Interviewer: The target is an Lrp/AsnC family transcriptional regulator from Yoonia sp., with this sequence: MLDDESRAILRQYQANPALTVPELAECVRMTPARVSRRLDKLVEEGIIQGQSIVIDWNALGYAVHVALRITLDKTVPRAFDEFIAAARLVPEVLEIQTFLGRVDVRLLLIALDLPDYHRIYRDEVLTLPHIADIEALMTVANVKREEALPL

The starting minibinder is: SENEMKARLRRRAIEEVERMIASLERRIASGEDTPEVRSKLQKLKDYLQLVKKDHEEFEARAKAENQ

Predicted complex (target, then binder):
Amino acid sequence: MLDDESRAILRQYQANPALTVPELAECVRMTPARVSRRLDKLVEEGIIQGQSIVIDWNALGYAVHVALRITLDKTVPRAFDEFIAAARLVPEVLEIQTFLGRVDVRLLLIALDLPDYHRIYRDEVLTLPHIADIEALMTVANVKREEALPL
Amino acid sequence: SENEMKARLRRRAIEEVERMIASLERRIASGEDTPEVRSKLQKLKDYLQLVKKDHEEFEARAKAENQ
């Protein structure tokens, strides 16, 4: 559970991650030492898991984005564990999500162009174990991509 | 079998590309006729031929393995 000061720190930090500790401290009206201790605790507790750079994939030539909705053969013991272990090794798969319901797994796949996507699908996806069905959804646009929590 | 499952998934992928092409053709007919949309349509048509050819080769190999 976050106290009010930690929430204020996170709100400011996710809005502007380039803030230094002294700048962040000024934003939240706390001493730099107090902010630093709060940040250290948030990292230690795993609330802050890291930082990343957001890259425009299209600008680097990754023009094809496909969500694969996969149903596994659930008659096979450990089908999920084996599928996930293999899928983790595919470099072009950037996200793996598992679900309860008709669709078992979603893979986000990125490729340079359609021939590259076909190669990946044929050689790296269809070779994954225990697939019963795949539905491919090619991304047309990312209308909203928001990672900031509404704190 | 594994070959039968792969063949089914490949055919479904072909059908999905055909639907995407049909969708873009409908958008052009409705007035969304730009060079960008026509370029995307041509790329999908080229892609469809590539996938169909690769599937035909896969089925030929799978048939030879069963003999």

Designer: Every structure and every effect on binding here is computed, not measured.

Interviewer: Is the first step, M5V/R10K, an improvement over the starting design?

Designer: No, it's a predicted setback, so the start remains the incumbent. Both swaps lie in the binder's first helix. Val5 only grazes target Ile131, as Met5 does. Arg10 lies against the similarly charged target Arg122, whereas Lys10 rests on target Leu126. That might seem a relief, but binder Ala13 loses target Tyr121, binder Val51 loses target His118, and binder Asp54 gives up its hydrogen bond to that histidine. Those losses may outweigh any benefit.

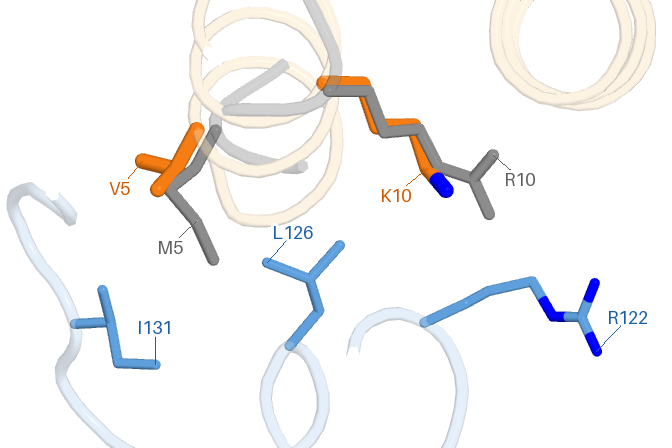
R10K and M5V near target Arg122, Leu126 and Ile131, with old side chains in gray, new ones in orange and target residues in blue. Dashes in these pictures mark polar contacts in a single prediction; only those that persist from model to model count as bonds in the text.

Interviewer: If L44F/D54S were the only difference from the incumbent, would binding remain the same?

Designer: No, it is predicted to increase, and both swaps carry forward. In the binder's second helix, Leu44 hardly reaches target Leu114, while the larger Phe44 settles against it. Ser54 keeps the hydrogen bond and packing that Asp54 has with target His118, but forfeits the salt bridge to target Arg122. Better hydrophobic contact plausibly pays for that, though neither swap is tested alone.

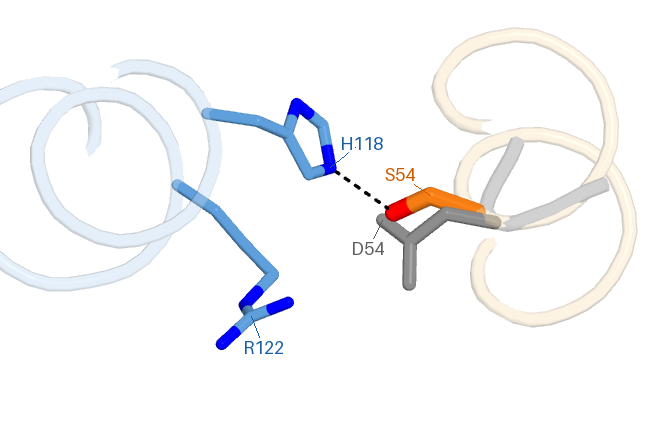
D54S beside target His118 and Arg122.

Interviewer: Does E16N/M20F reduce affinity?

Designer: Yes, predicted affinity falls sharply, and the incumbent stays. In its first helix, Glu16 lies against target Ala136 and hydrogen-bonds to that residue's backbone, while Met20 meets target Met138. The variant has no reliable placement. Asparagine may be too short for the bond, or phenylalanine too rigid to fit, but both are guesses.

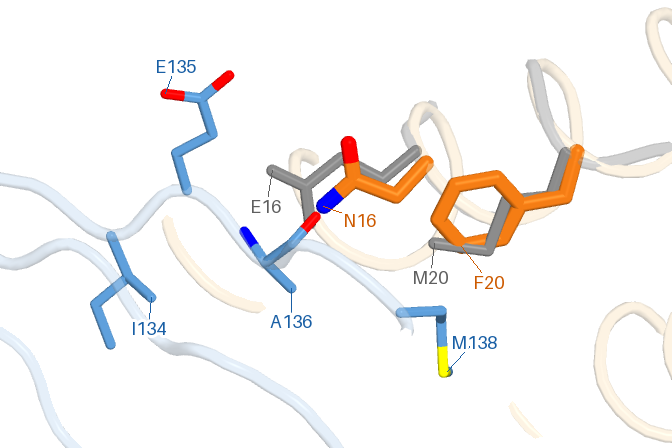
M20F and E16N laid onto the incumbent's pose, by target Ala136 and Met138.

Interviewer: Gain, loss or no change from K43I/S54H?

Designer: A large predicted loss, so neither is kept. In the incumbent's second helix, Lys43 just brushes target Leu114, and Ser54 hydrogen-bonds to target His118. A bulky histidine could crowd the spot where serine fits, but the variant's position is too uncertain to show this.

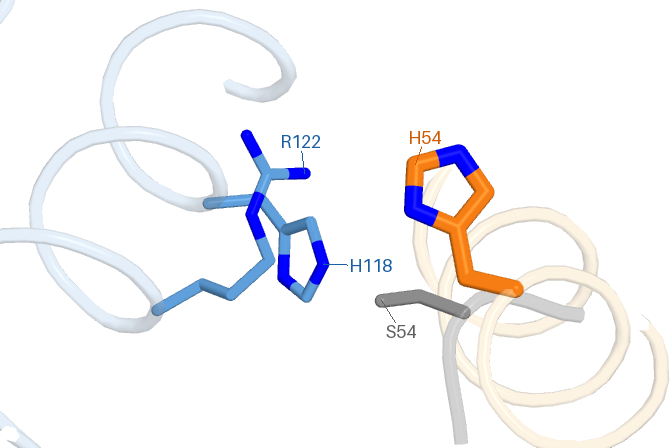
S54H overlaid on the incumbent's pose, with target His118 and Arg122.

Interviewer: Is E16Q/M20R expected to keep, gain or lose binding?

Designer: It is expected to lose a great deal, and the incumbent holds. These swaps again alter the binder residues facing target Ala136 and Met138, and again no dependable complex emerges. Glutamine preserves glutamate's length, so I suspect the charged arginine beside a hydrophobic methionine, without being able to separate the two.

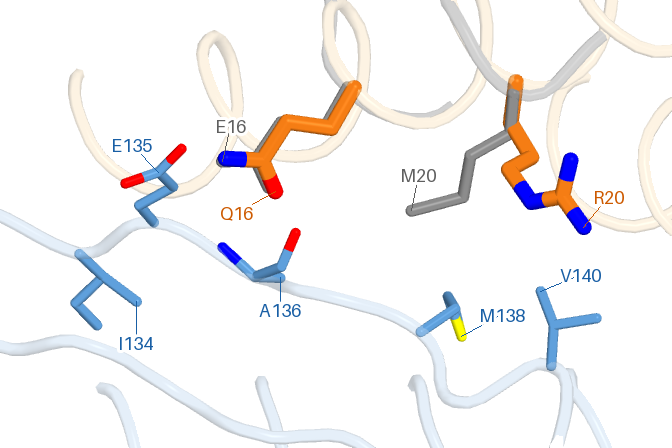
E16Q and M20R superimposed on the incumbent's pose, near target Ala136, Met138 and Val140.

Interviewer: Does K43L/F44L improve on the incumbent?

Designer: No, it's a step backward in the prediction and is dropped. Binder Leu43 has no more purchase on target Leu114 than the lysine has, and returning binder position 44 to leucine reduces its packing there to a glancing touch. The ring's extra reach seems useful in this design.

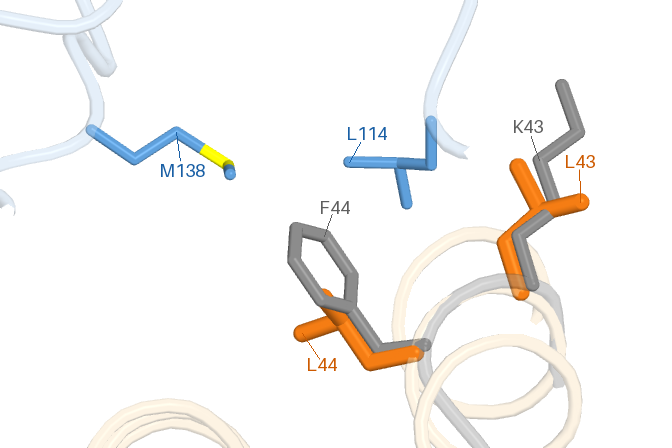
F44L and K43L with target Leu114 and Met138.

Interviewer: With only R10Y/V17A changed, would binding stay the same?

Designer: No, computed binding increases, and this becomes the incumbent. Both swaps are in the first helix. Binder Arg10 holds a positive charge near target Arg122, whereas Tyr10 lays its ring against target Tyr121 and Leu126. Trading repulsion for packing is a likely explanation, although Ala17 could help indirectly: neither it nor the valine has a lasting target contact.

The surroundings shift too. Binder Lys6 takes over from Leu9 on target Leu126, and binder Tyr47 takes over from Met20 on target Met138. Binder Arg12 gains a hydrogen bond to the backbone of target Ile134, while binder Val51 leaves target His118.

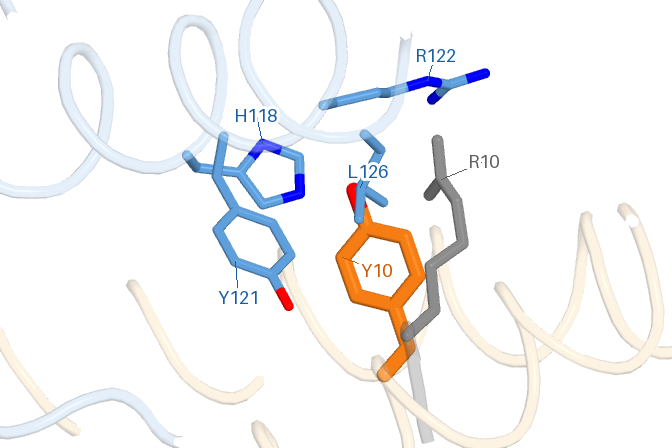
R10Y among target His118, Tyr121, Arg122 and Leu126.

Interviewer: Does Y10M/E16Q weaken binding?

Designer: No, modelled affinity seems steady, which leaves the incumbent in place. Binder Met10 keeps target Tyr121 and exchanges target Leu126 for His118 and Arg122. Binder Gln16 stops packing against target Ala136 but retains the backbone hydrogen bond. Binder Met5, Val51 and Phe58 also pick up contacts, which may mask a cost. Apparently a flexible hydrophobic side chain can serve at position 10.

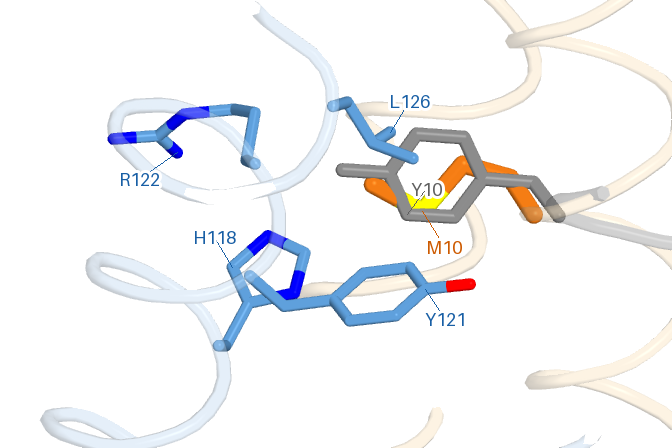
Y10M with target His118, Tyr121, Arg122 and Leu126.

Interviewer: Is E16Q/E57L a gain, a loss or neither?

Designer: A predicted loss, and it is set aside. Binder Gln16 still bonds to the backbone of target Ala136, with its packing moved to target Met138. In the second helix, binder Glu57 has a salt bridge to target Arg122, while Leu57 finds no stable partner. Since the previous step tolerates E16Q, the missing bridge is the likelier cause.

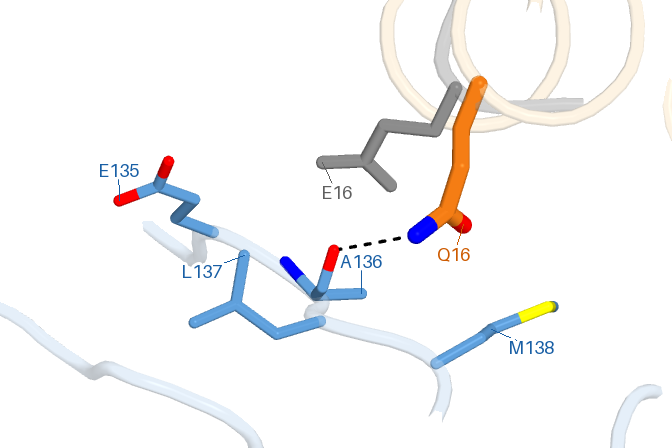
E16Q alongside target Glu135, Ala136, Leu137 and Met138.

Interviewer: Should I expect F44L/Y47A to keep, gain or lose binding?

Designer: Expect a heavy loss, so the incumbent stands. Binder Tyr47, in the second helix, spans target Leu114, Tyr117, His118 and Met138, and alanine reaches only Leu114. Binder Leu44 also keeps target Leu114 but lets go of Met138. Even binder Glu16, on the other helix, loses its hold on target Ala136. Removing both rings probably hollows out the hydrophobic center of the interface.

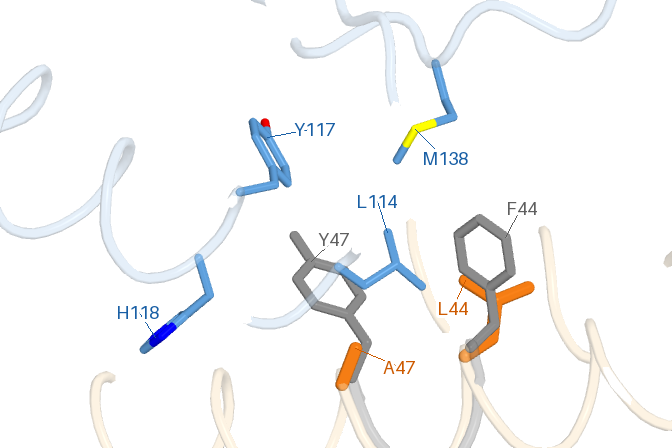
Y47A and F44L facing target Leu114, Tyr117, His118 and Met138.

Interviewer: Is L9Y/Y47M better than the incumbent?

Designer: No, it is predicted to be far worse and is discarded. In the incumbent's first helix, Leu9 nestles against target Asp133 and Ile134, where tyrosine may be too big. Methionine may also cover the target less well than the broad ring of binder Tyr47. The variant cannot be placed with confidence, so either could be responsible.

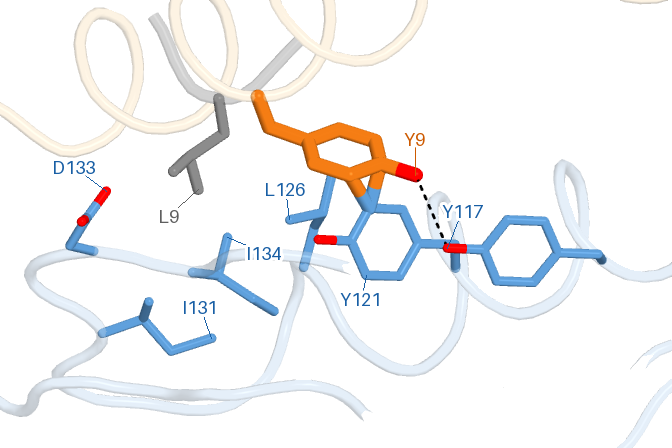
L9Y near target Leu126, Ile131, Asp133 and Ile134.

Interviewer: If K43R/L50I were the only change, would binding hold level?

Designer: Yes, predicted binding is about the same, and the incumbent remains. Binder Arg43, like the lysine, only skims target Leu114. Further along the second helix, Ile50 preserves Leu50's packing against target Pro115 and His118, though not its backbone hydrogen bond to the histidine. That histidine also loses binder Tyr47 but gains packing and a hydrogen bond from binder Tyr10, so the changes may cancel.

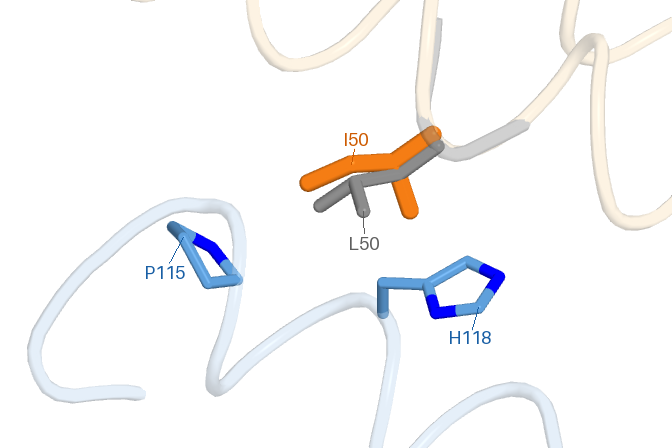
L50I next to target Pro115 and His118.

Interviewer: Does F44H/L50M lower affinity?

Designer: Yes, computed affinity drops steeply, and neither swap survives. Binder His44 keeps target Leu114 but lacks phenylalanine's contact with target Met138. Binder Met50 still meets target Pro115 and His118, without the backbone hydrogen bond. Such modest changes don't explain so large a drop. A polar ring may suit this greasy patch poorly, or methionine may be too floppy.

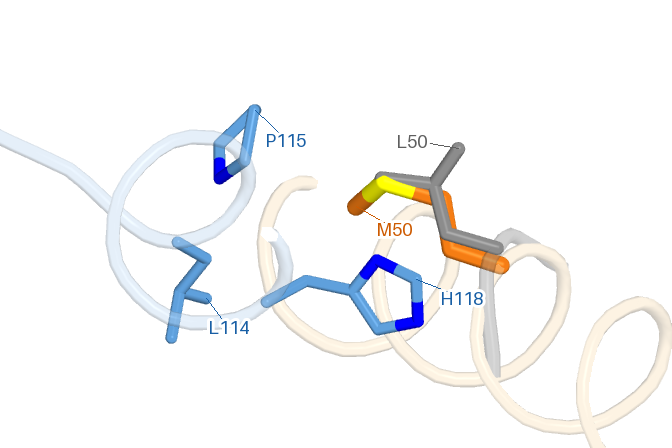
L50M by target Leu114, Pro115 and His118.

Interviewer: Gain, loss or no change from R12D/K43Y?

Designer: A loss, as modelled, so the incumbent continues. Its Arg12, in the first helix, forms a salt bridge with target Asp133 and hydrogen-bonds to the backbone of target Ile134. Asp12 replaces both with one negative charge facing another. Binder Glu16 also loses its bond to target Ala136, and binder Phe44 slips off target Met138. Binder Tyr43 turns a faint touch into packing against target Asp113 and Leu114, plus a hydrogen bond to the latter's backbone, but that appears insufficient.

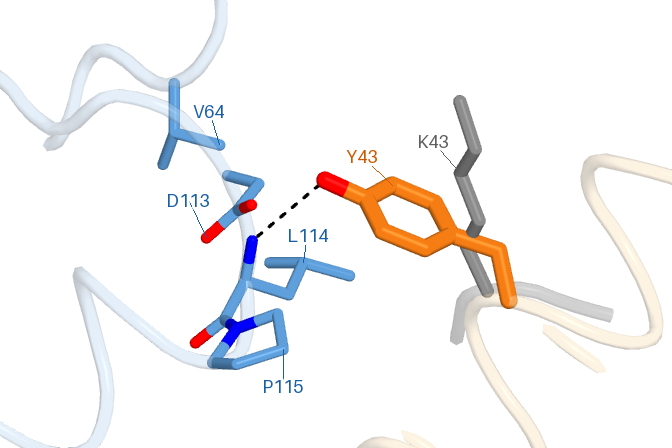
K43Y near target Asp113, Leu114 and Pro115.

Interviewer: Is S54V/E57R likely to keep, gain or lose binding?

Designer: It is predicted to lose by a wide margin and is not adopted. There is no trustworthy arrangement to inspect, so I can only infer why. Valine lacks the hydroxyl that binder Ser54 offers target His118, and arginine at binder position 57 would turn a salt bridge with target Arg122 into repulsion.

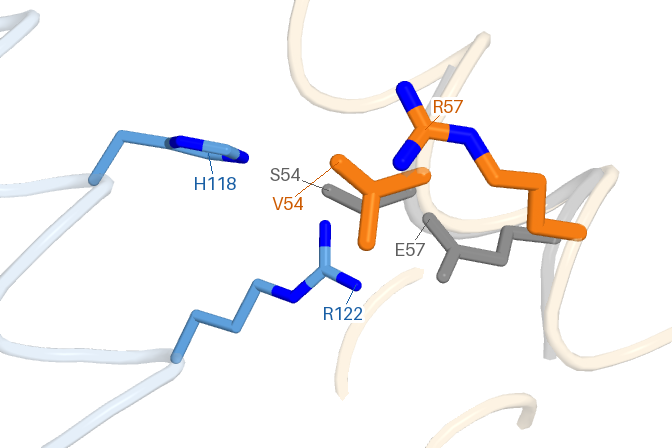
S54V and E57R placed on the incumbent's pose, with target His118 and Arg122.

Interviewer: Is F44L/Y47F an improvement over the incumbent?

Designer: No, it's on par in the prediction, and the incumbent is retained. Binder Phe47 covers target Leu114, Tyr117, His118 and Met138 just as tyrosine does, while binder Leu44 keeps Leu114 and drops Met138. Binder Arg12 and Leu50 lose backbone hydrogen bonds, and binder Tyr10 gains a bond to target His118. The much poorer F44L/Y47A differs only at position 47, so the ring seems to matter there far more than the hydroxyl.

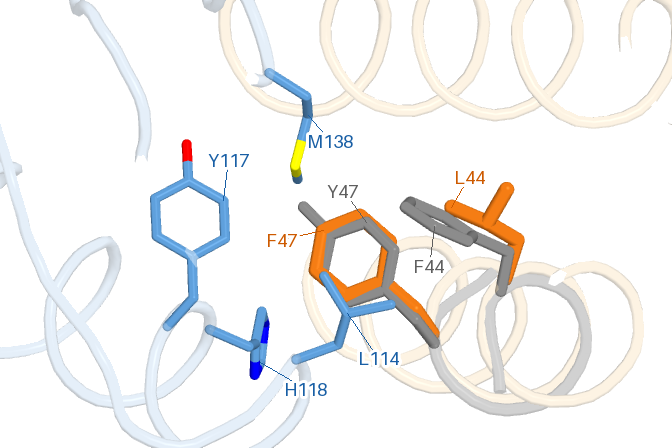
Y47F and F44L opposite target Leu114, Tyr117, His118 and Met138.

Interviewer: Which design is best overall?

Designer: The one carrying R10Y/V17A/L44F/D54S. It is predicted to bind far better than the start, with a confidently modelled interface. Its sequence is: SENEMKARLYRRAIEEAERMIASLERRIASGEDTPEVRSKLQKFKDYLQLVKKSHEEFEARAKAENQ

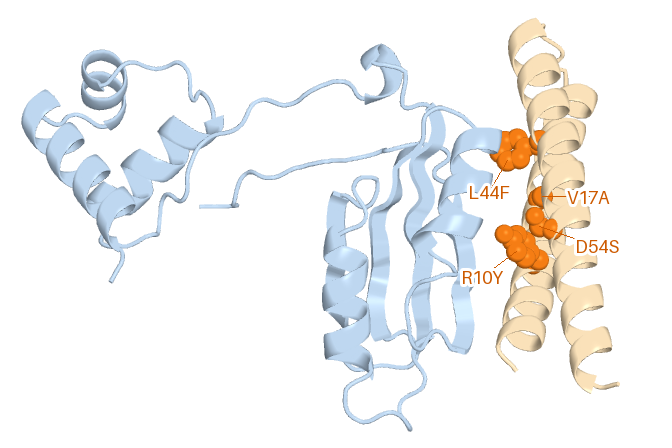
The final complex, with the target in pale blue, the binder in pale orange and side chains that differ from the start as orange spheres.

Interviewer: What does this target want from a binder?

Designer: The predictions favor a hydrophobic center with matched polar edges, though paired swaps leave most individual roles inferred. They favor an aromatic ring at binder position 47, over target Leu114, Tyr117, His118 and Met138. Beside it, phenylalanine is the safest choice at 44, with leucine tolerated alongside Phe47. Binder position 50 suits leucine or isoleucine against target Pro115 and His118, and binder position 10 suits tyrosine or methionine against target Tyr121.

At the edges, they favor binder Arg12 opposite target Asp133, binder Glu57 opposite target Arg122, and a small hydrogen-bonding residue, such as binder Ser54, at target His118. Binder position 16 should reach the backbone of target Ala136, with glutamate or sometimes glutamine, and binder Leu9 and Met20 are best left alone. The predictions argue against reversing the binder's charges at 12 or 57, a positive charge at 10, histidine at 44, histidine or valine at 54, and removing the ring at 47.